Researcher: The target is the ATP synthase epsilon chain from the Bacteroidota/Chlorobiota group.

Target sequence: MLDLEIVTPQRPLFQGKIASVTVPGELAPFQILFNHAPIVSTLTPGVVAAKDENGNSLFFAVGTGFVMVQENKVWVCVDKAFSRNDVDKTQTEQLLAELKSKLLHSKSEKEKAEIATRIAELKAQIEICEK

Starting minibinder: SRRVNRSLLEALEPAVKFLERAMDGEIDVGIPSLDEDDDEARIVKYAKGRRRLRRRVIKRLFRALRRLVDAFDSEDDPDVDELRERIEEYIDQN

The two are predicted to dock like this:
């Protein structure tokens, strides 16, 4: 089995044994299985989806960071992470709508990129509430 | 905050060591974003530009780790400061 650890500045969010995990890689989500070759990758905001030893699914919404895989251990180090119980879906949907409007009126490429990152984070949080 | 710094060191120090060894050529690490096969990626694969692109991606990962160290660090901690200095050294390499 894989040993998964999800760490944020505030707290370790998850530590446990899992059968597989899919992470939001910079270009596309990718899956990590037992005996995966050593890798390291940046992560974009999105959903970390894991299957535990019994085949049950676990979901986490993450911000930006990285993943490292070595010797069947997976470290997910991100600036933000949420489980389903951490998310107020209604409030998050309201904030998402506000940020989409702000993006339309933004003139700065730096500001647009920052807003797009926030939008992706909120979409991931809403997504884990729907699973 | 002491608990946060300990968690930082336990999570990030192995990642920093891993990247140091990859940058120094001691281990061969896969980078999924570089390994996808398309026409532009294939051109990069056949030129010595692939080594430079790989180094740039690894430097970007060091910068991501640096940002995480800055976000995690809640107190002046010599062990965290040492980790930060190690990361910065690799960011500054050409």
């Amino acid at each position: 089995m894989l040993d998964l650890e999800i760490v944020t500045p505030q707290r370790p969010l998850f530590q446990g044994k899992i059968a597989s995990v899919t992470v939001p890689g910079e270009l596309a989500p990718f899956q990590i299985l037992f005996n995966h070759a050593p890798i390291v990758s940046t992560l974009t905001p999105g959903v970390v989806a894991a299957k535990d030893e019994n085949g049950n699914s676990l979901f986490f919404a993450v911000g930006t960071g990285f993943v490292m895989v070595q010797e069947n251990k997976v470290w997910v180090c991100v600036d933000k992470a949420f489980s389903r119980n951490d998310v107020d879906k209604t409030q998050t949907e309201q904030l998402l709508a506000e940020l989409k409007s702000k993006l339309l009126h933004s003139k700065s490429e730096k500001e647009k990129a920052e807003i797009a990152t926030r939008i992706a984070e909120l979409k991931a949080q809403i997504e884990i509430c729907e699973k | 905050s002491r608990r946060v710094n300990r968690s930082l060191l336990e999570a990030l120090e192995p990642a920093v060591k891993f990247l140091e060894r990859a940058m120094d050529g001691e281990i061969d690490v896969g980078i999924p974003s570089l390994d996808e096969d398309d026409d532009e990626a294939r051109i990069v694969k056949y030129a010595k530009g692939r080594r430079r692109l790989r180094r740039r991606v690894i430097k970007r990962l060091f910068r991501a780790l640096r940002r995480l160290v800055d976000a995690f660090d809640s107190e002046d901690d010599p062990d965290v400061d040492e980790l930060r200095e190690r990361i910065e050294e690799y960011i500054d390499q050409n």

Modeller: All structures and binding changes here are computed, not measured.

Researcher: The first trial is G30A. Binder Gly30, in a loop, grazes target Pro38, Ile39 and Val40. Is the variant predicted to outperform the starting design?

Modeller: No, it underperforms, so we keep glycine. Alanine rests against target Ile39, but the loop may need glycine's backbone freedom more than that contact.

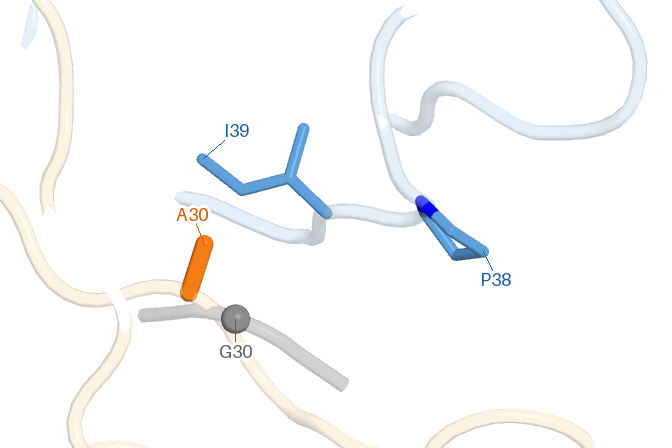
G30A beside target Pro38 and Ile39, with the old side chain gray, the new one orange and target residues blue. Dashes in these pictures mark polar contacts in a single prediction; the text counts only contacts that most of the models share.

Researcher: Next is E10L+P14D, in the binder's first helix. Glu10 brushes target Trp75, and Pro14 lies against target Met68. Which way does predicted binding move?

Modeller: Neither way, and both are dropped. Leu10 finds no steady partner, and Asp14 hardly reaches Met68. Binder Asn5 gains hydrogen bonds to the target backbone and binder Leu8 meets target Val7, perhaps offsetting the loss.

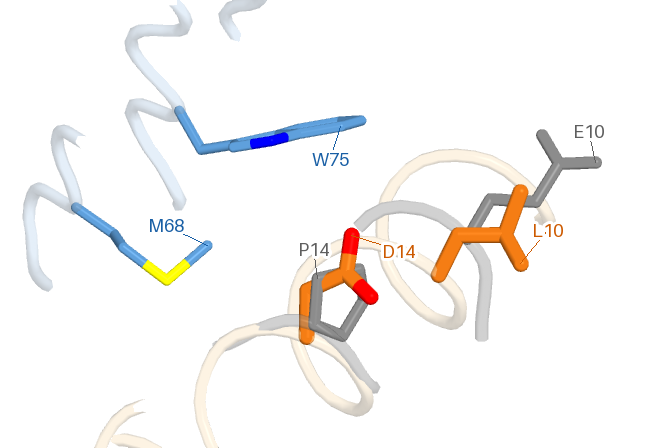
E10L+P14D near target Met68 and Trp75.

Researcher: Arg60, in the binder's second helix, forms a salt bridge with target Glu26. Up, down or flat in the model after R60K?

Modeller: Flat, so arginine stays. Lysine preserves the bridge, suggesting either positive side chain serves. A new backbone hydrogen bond between binder Gly30 and target Val40 brings no evident benefit.

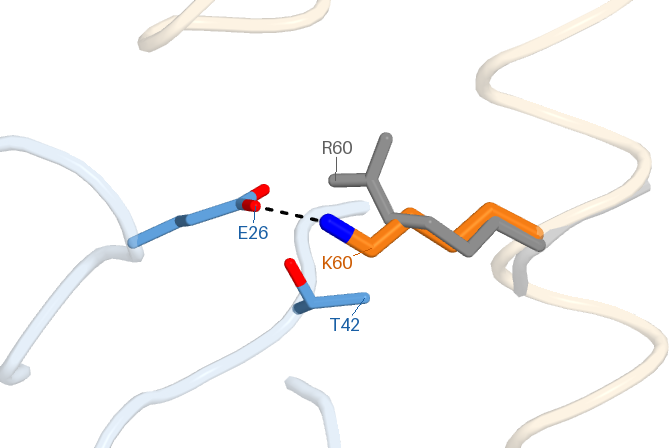
R60K with target Glu26 and Thr42.

Researcher: E10Q removes the charge from binder Glu10, which skims target Trp75. Is it expected to beat the working design?

Modeller: No, it is on par and isn't kept. Glutamine stays just as peripheral, so that charge probably matters little.

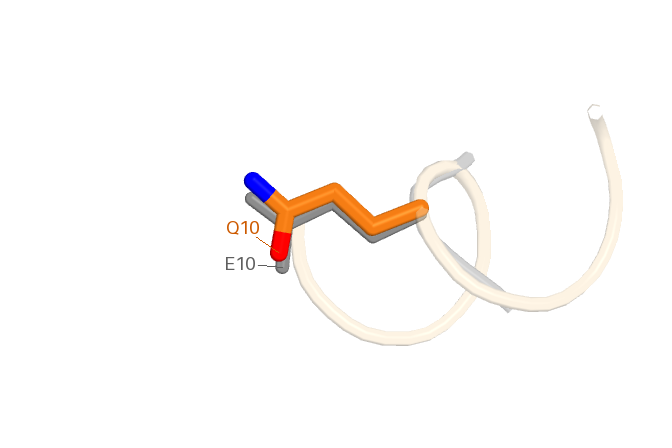
E10Q, with no target residue close enough to draw.

Researcher: In S7G+L65I, binder Ser7 grazes target Pro12, while binder Leu65, in the second helix, meets target Phe66. What direction does the prediction take?

Modeller: It holds level, and neither is adopted. Gly7 brushes target Trp75, Ile65 still meets Phe66, and binder Pro32 reaches target Ser41. Isoleucine plausibly supplies much the same hydrophobic contact as leucine.

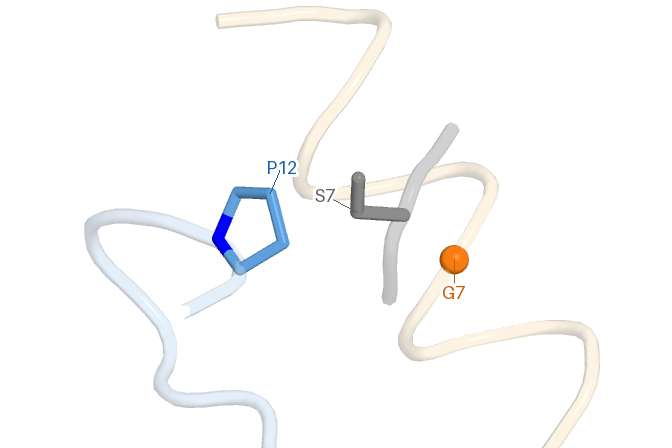
S7G near target Pro12.

Researcher: Now P14R+V29L. Binder Pro14 contacts target Met68, and binder Val29, in a loop, contacts target Ile39. Is modelled binding up, down or flat?

Modeller: Up, and both enter the working design. Arg14 spans Met68 and target Trp75, while Leu29 has no steady contact. Binder Asn5 hydrogen-bonds to target Thr8's backbone and binder Leu8 reaches target Val7 and Cys77, though binder Leu19 leaves target Val40. Arginine's long side chain may suit the methionine and aromatic ring, but neither mutation is tested alone.

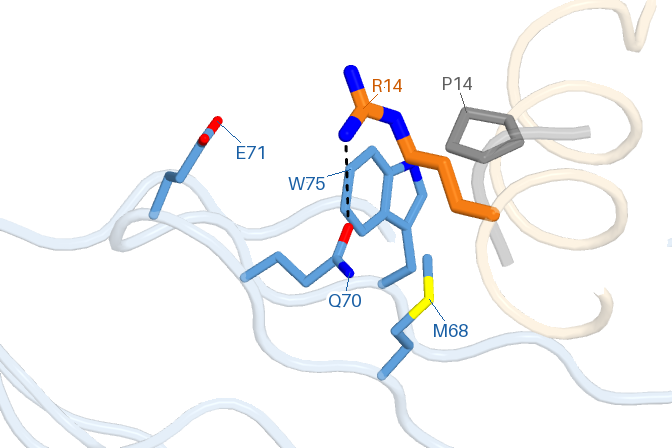
P14R among target Met68, Gln70, Glu71 and Trp75.

Researcher: Binder Leu8, in the first helix, now sits against target Val7, Pro9 and Cys77. Does L8V come out ahead in the prediction?

Modeller: No, it falls far behind and is discarded. The model cannot place the binder confidently, so there are no new contacts to read. Valine is shorter and less comfortable in a helix, and may fail to fill this hydrophobic patch.

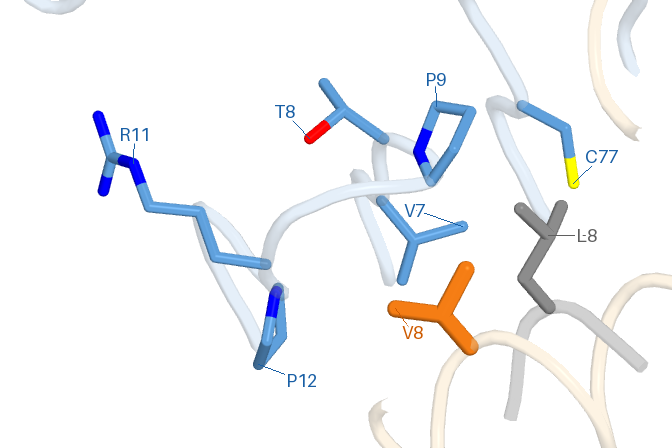
L8V beside target Val7, Pro9 and Cys77.

Researcher: R14H replaces the binder arginine lying across target Met68 and Trp75. Which way does computed binding go?

Modeller: Downward, so arginine remains. Histidine keeps Met68 but loses Trp75. Arginine's reach or positive charge may be what is missing.

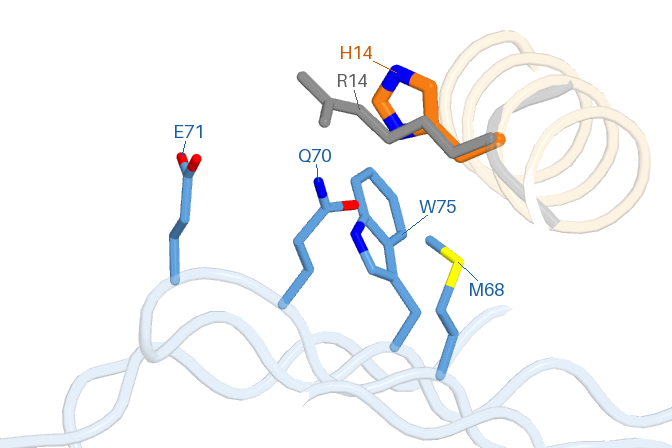
R14H near target Met68, Gln70, Glu71 and Trp75.

Researcher: R14Y+A64L changes that same arginine and binder Ala64, which skims target Thr42 and Gly65 from the second helix. Up, down or flat in the model?

Modeller: Down, and both are dropped. Tyr14 retains Met68 and Trp75, and Leu64 meets target Gly65 and Phe66. However, binder Leu61 loses target Ser41, and binder Leu68 loses target Val78. The added bulk may shift the helix, or the lost charge may matter; this trial cannot separate them.

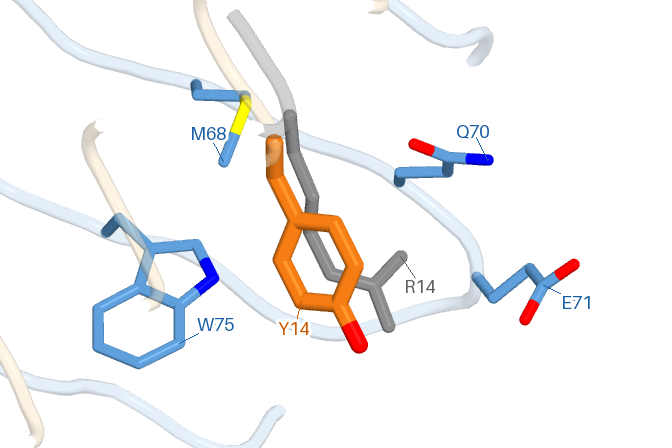
R14Y near target Met68, Gln70, Glu71 and Trp75.

Researcher: Consider L8R+R60E. Binder Leu8 contacts target Val7, Pro9 and Cys77, and binder Arg60 starts out paired with target Glu26. Is this predicted to outperform the working design?

Modeller: No, it does far worse, with no reliable binding arrangement, and is set aside. Arg8 would bring charge into a hydrophobic patch, and Glu60 could repel Glu26. Either or both might be responsible.

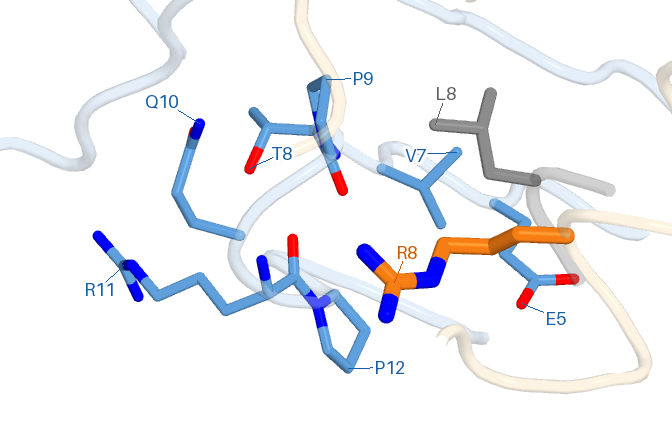
L8R, laid onto the earlier design's pose, near target Val7, Thr8 and Pro9.

Researcher: Binder Phe72, in a loop, rests on target Pro9. What direction does predicted binding take with F72D?

Modeller: It deteriorates, so phenylalanine stays. Aspartate scarcely reaches Pro9. Aromatic rings stack well against proline, and a short, charged side chain is probably a poor substitute.

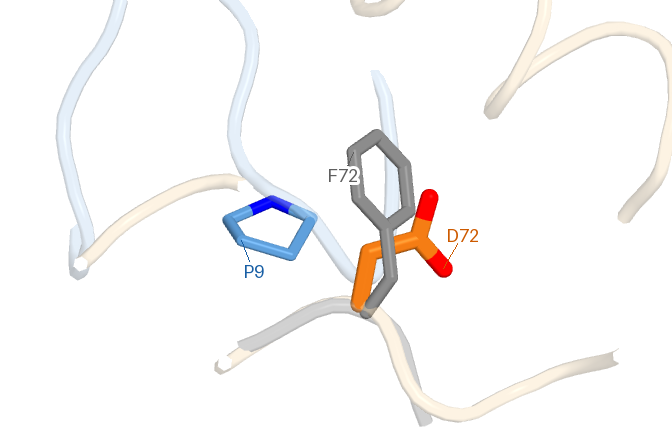
F72D beside target Pro9.

Researcher: Then E10V+F18Y, in the first helix. Binder Glu10 now leans on target Trp75, and binder Phe18 covers target Pro38, Ile39 and Val40. Is the prediction up, down or flat?

Modeller: Flat, and neither is carried forward. Val10 keeps Trp75, while Tyr18 holds only Val40. The contacts don't explain why that loss costs so little.

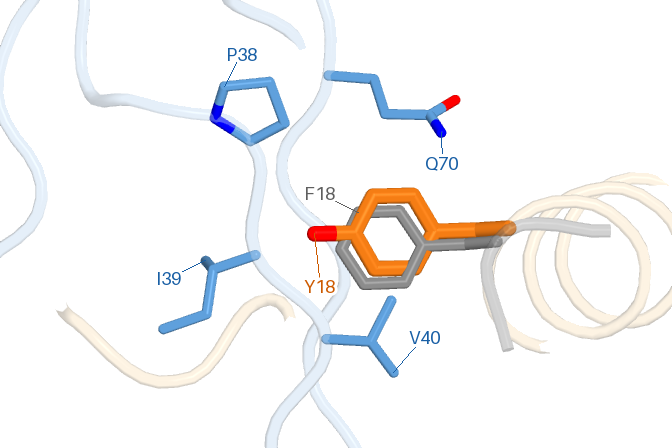
F18Y with target Pro38, Ile39, Val40 and Gln70.

Researcher: In R3Y+V57M, neither binder Arg3, in the N-terminal loop, nor binder Val57, in the second helix, has a steady target contact. Is the variant expected to outperform the working design?

Modeller: Yes, it does, and both are kept. Tyr3 settles against target Gln10, while Met57 still has no steady partner. The ring may extend the interface, and methionine may favor the helix more than valine does, but the credit can't be divided.

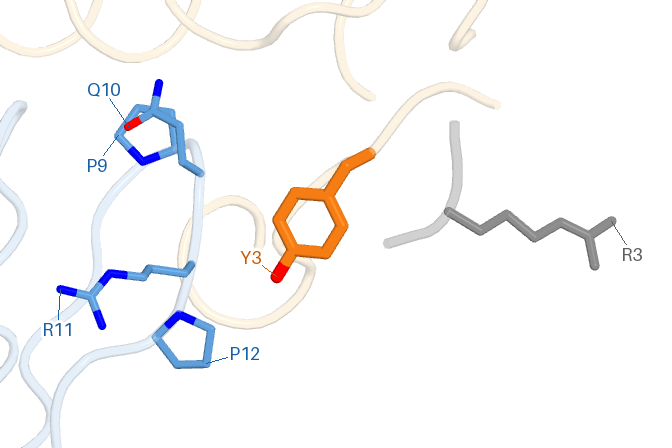
R3Y, with the old binder laid onto the new pose, near target Pro9, Gln10, Arg11 and Pro12.

Researcher: Binder Ala11, in the first helix, sits against target Trp75. Which way does modelled binding move with A11L?

Modeller: Sharply downward, so alanine stays. Leu11 touches Trp75 and target Cys77, and binder Ala15 and Phe18 gain target Met68. But the hydrogen bonds from binder Asn5 to target Thr8 and binder Ser7 to target Glu5 vanish, and binder Leu8 loses Cys77. The larger side chain probably levers the start of the helix away.

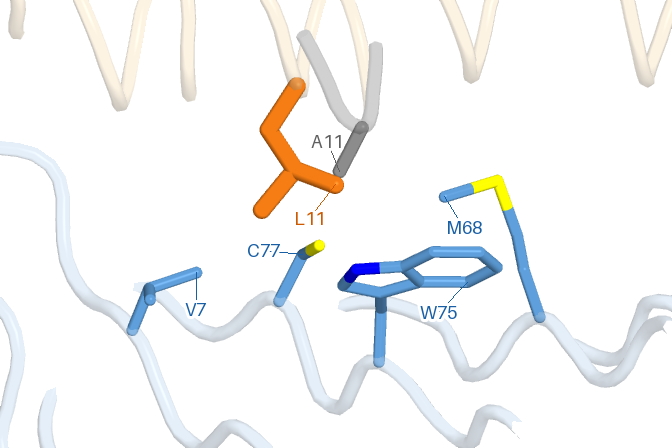
A11L among target Val7, Met68, Trp75 and Cys77.

Researcher: For E10Y+F72S, binder Glu10 contacts target Trp75, and binder Phe72 contacts target Pro9. Is computed binding up, down or flat?

Modeller: Down, and both are dropped. Tyr10 keeps Trp75, but Ser72 only grazes Pro9. Binder Arg14 gains a hydrogen bond to target Gln70, while binder Leu8 loses target Thr8. Given F72D, losing the phenylalanine ring is the likelier cause, though Tyr10 isn't tested alone.

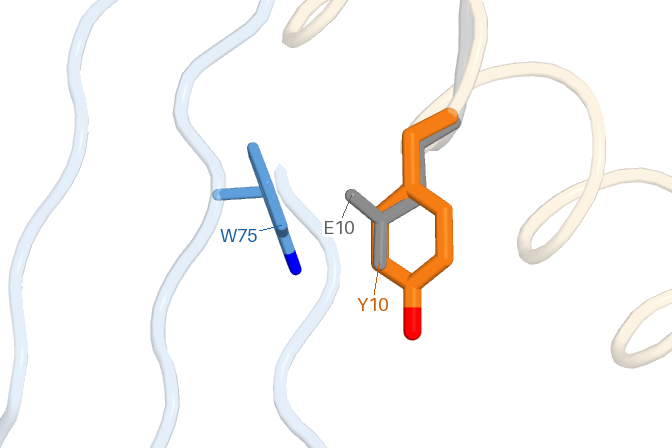
E10Y beside target Trp75.

Researcher: Binder Leu65 lies against target Phe66. Is L65M predicted to bind better than the working design?

Modeller: Yes, and it is kept. Methionine meets the same Phe66, so the contacts alone don't explain the gain. Its flexible, sulfur-containing side chain may fit the ring better than branched leucine or isoleucine.

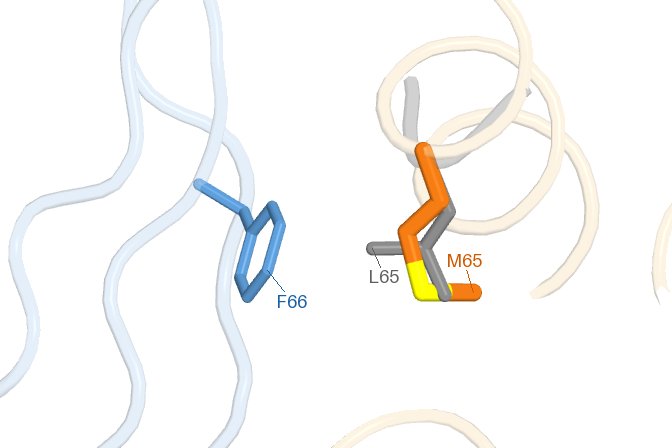
L65M against target Phe66.

Researcher: Which design is best overall?

Modeller: The one carrying R3Y+P14R+V29L+V57M+L65M. It is predicted to bind far better than the starting design, with a confidently modelled interface.

Final sequence: SRYVNRSLLEALERAVKFLERAMDGEIDLGIPSLDEDDDEARIVKYAKGRRRLRRRMIKRLFRAMRRLVDAFDSEDDPDVDELRERIEEYIDQN

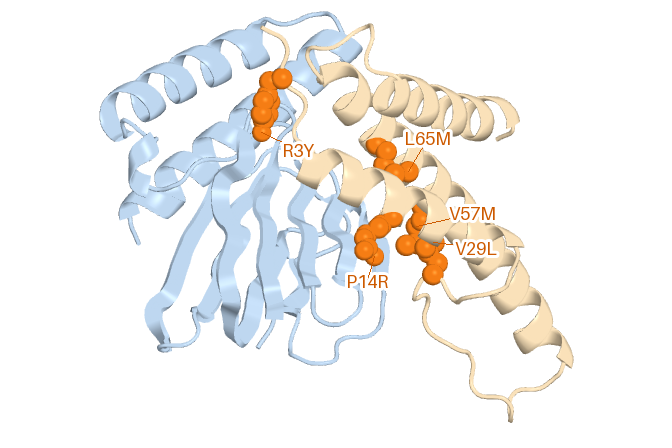
The final complex, with the target pale blue, the binder pale orange and side chains that differ from the start as orange spheres.

Researcher: What does this target want from a binder?

Modeller: The predictions favor hydrophobic side chains fitted to its strands and the loop around its Pro9. Binder Leu8 covers target Val7, Pro9 and Cys77, and binder Phe72 rests on Pro9. Binder Leu12, Ala15, Met65 and Leu68 surround target Phe66, with methionine the best residue tried at 65. Binder Phe18 and Leu61 cover the stretch from target Pro38 to Thr42, although the leucines at 12, 61 and 68 are never varied.

Around that core, the model favors arginine at binder position 14 beside target Met68, and a small residue at 11 against target Trp75, which seems to preserve the hydrogen bonds from binder Asn5 and Ser7. Tyrosine at binder position 3, beside target Gln10 and Arg11, may help too. Binder position 10 appears tolerant, and either arginine or lysine serves at 60.

On the binder, the predictions argue against shortening Leu8, enlarging Ala11 or Gly30, and replacing Phe72 with a small polar residue. Charge at 8, negative charge at 60 and bulk at 64 are also suspect, though each appears only alongside another mutation.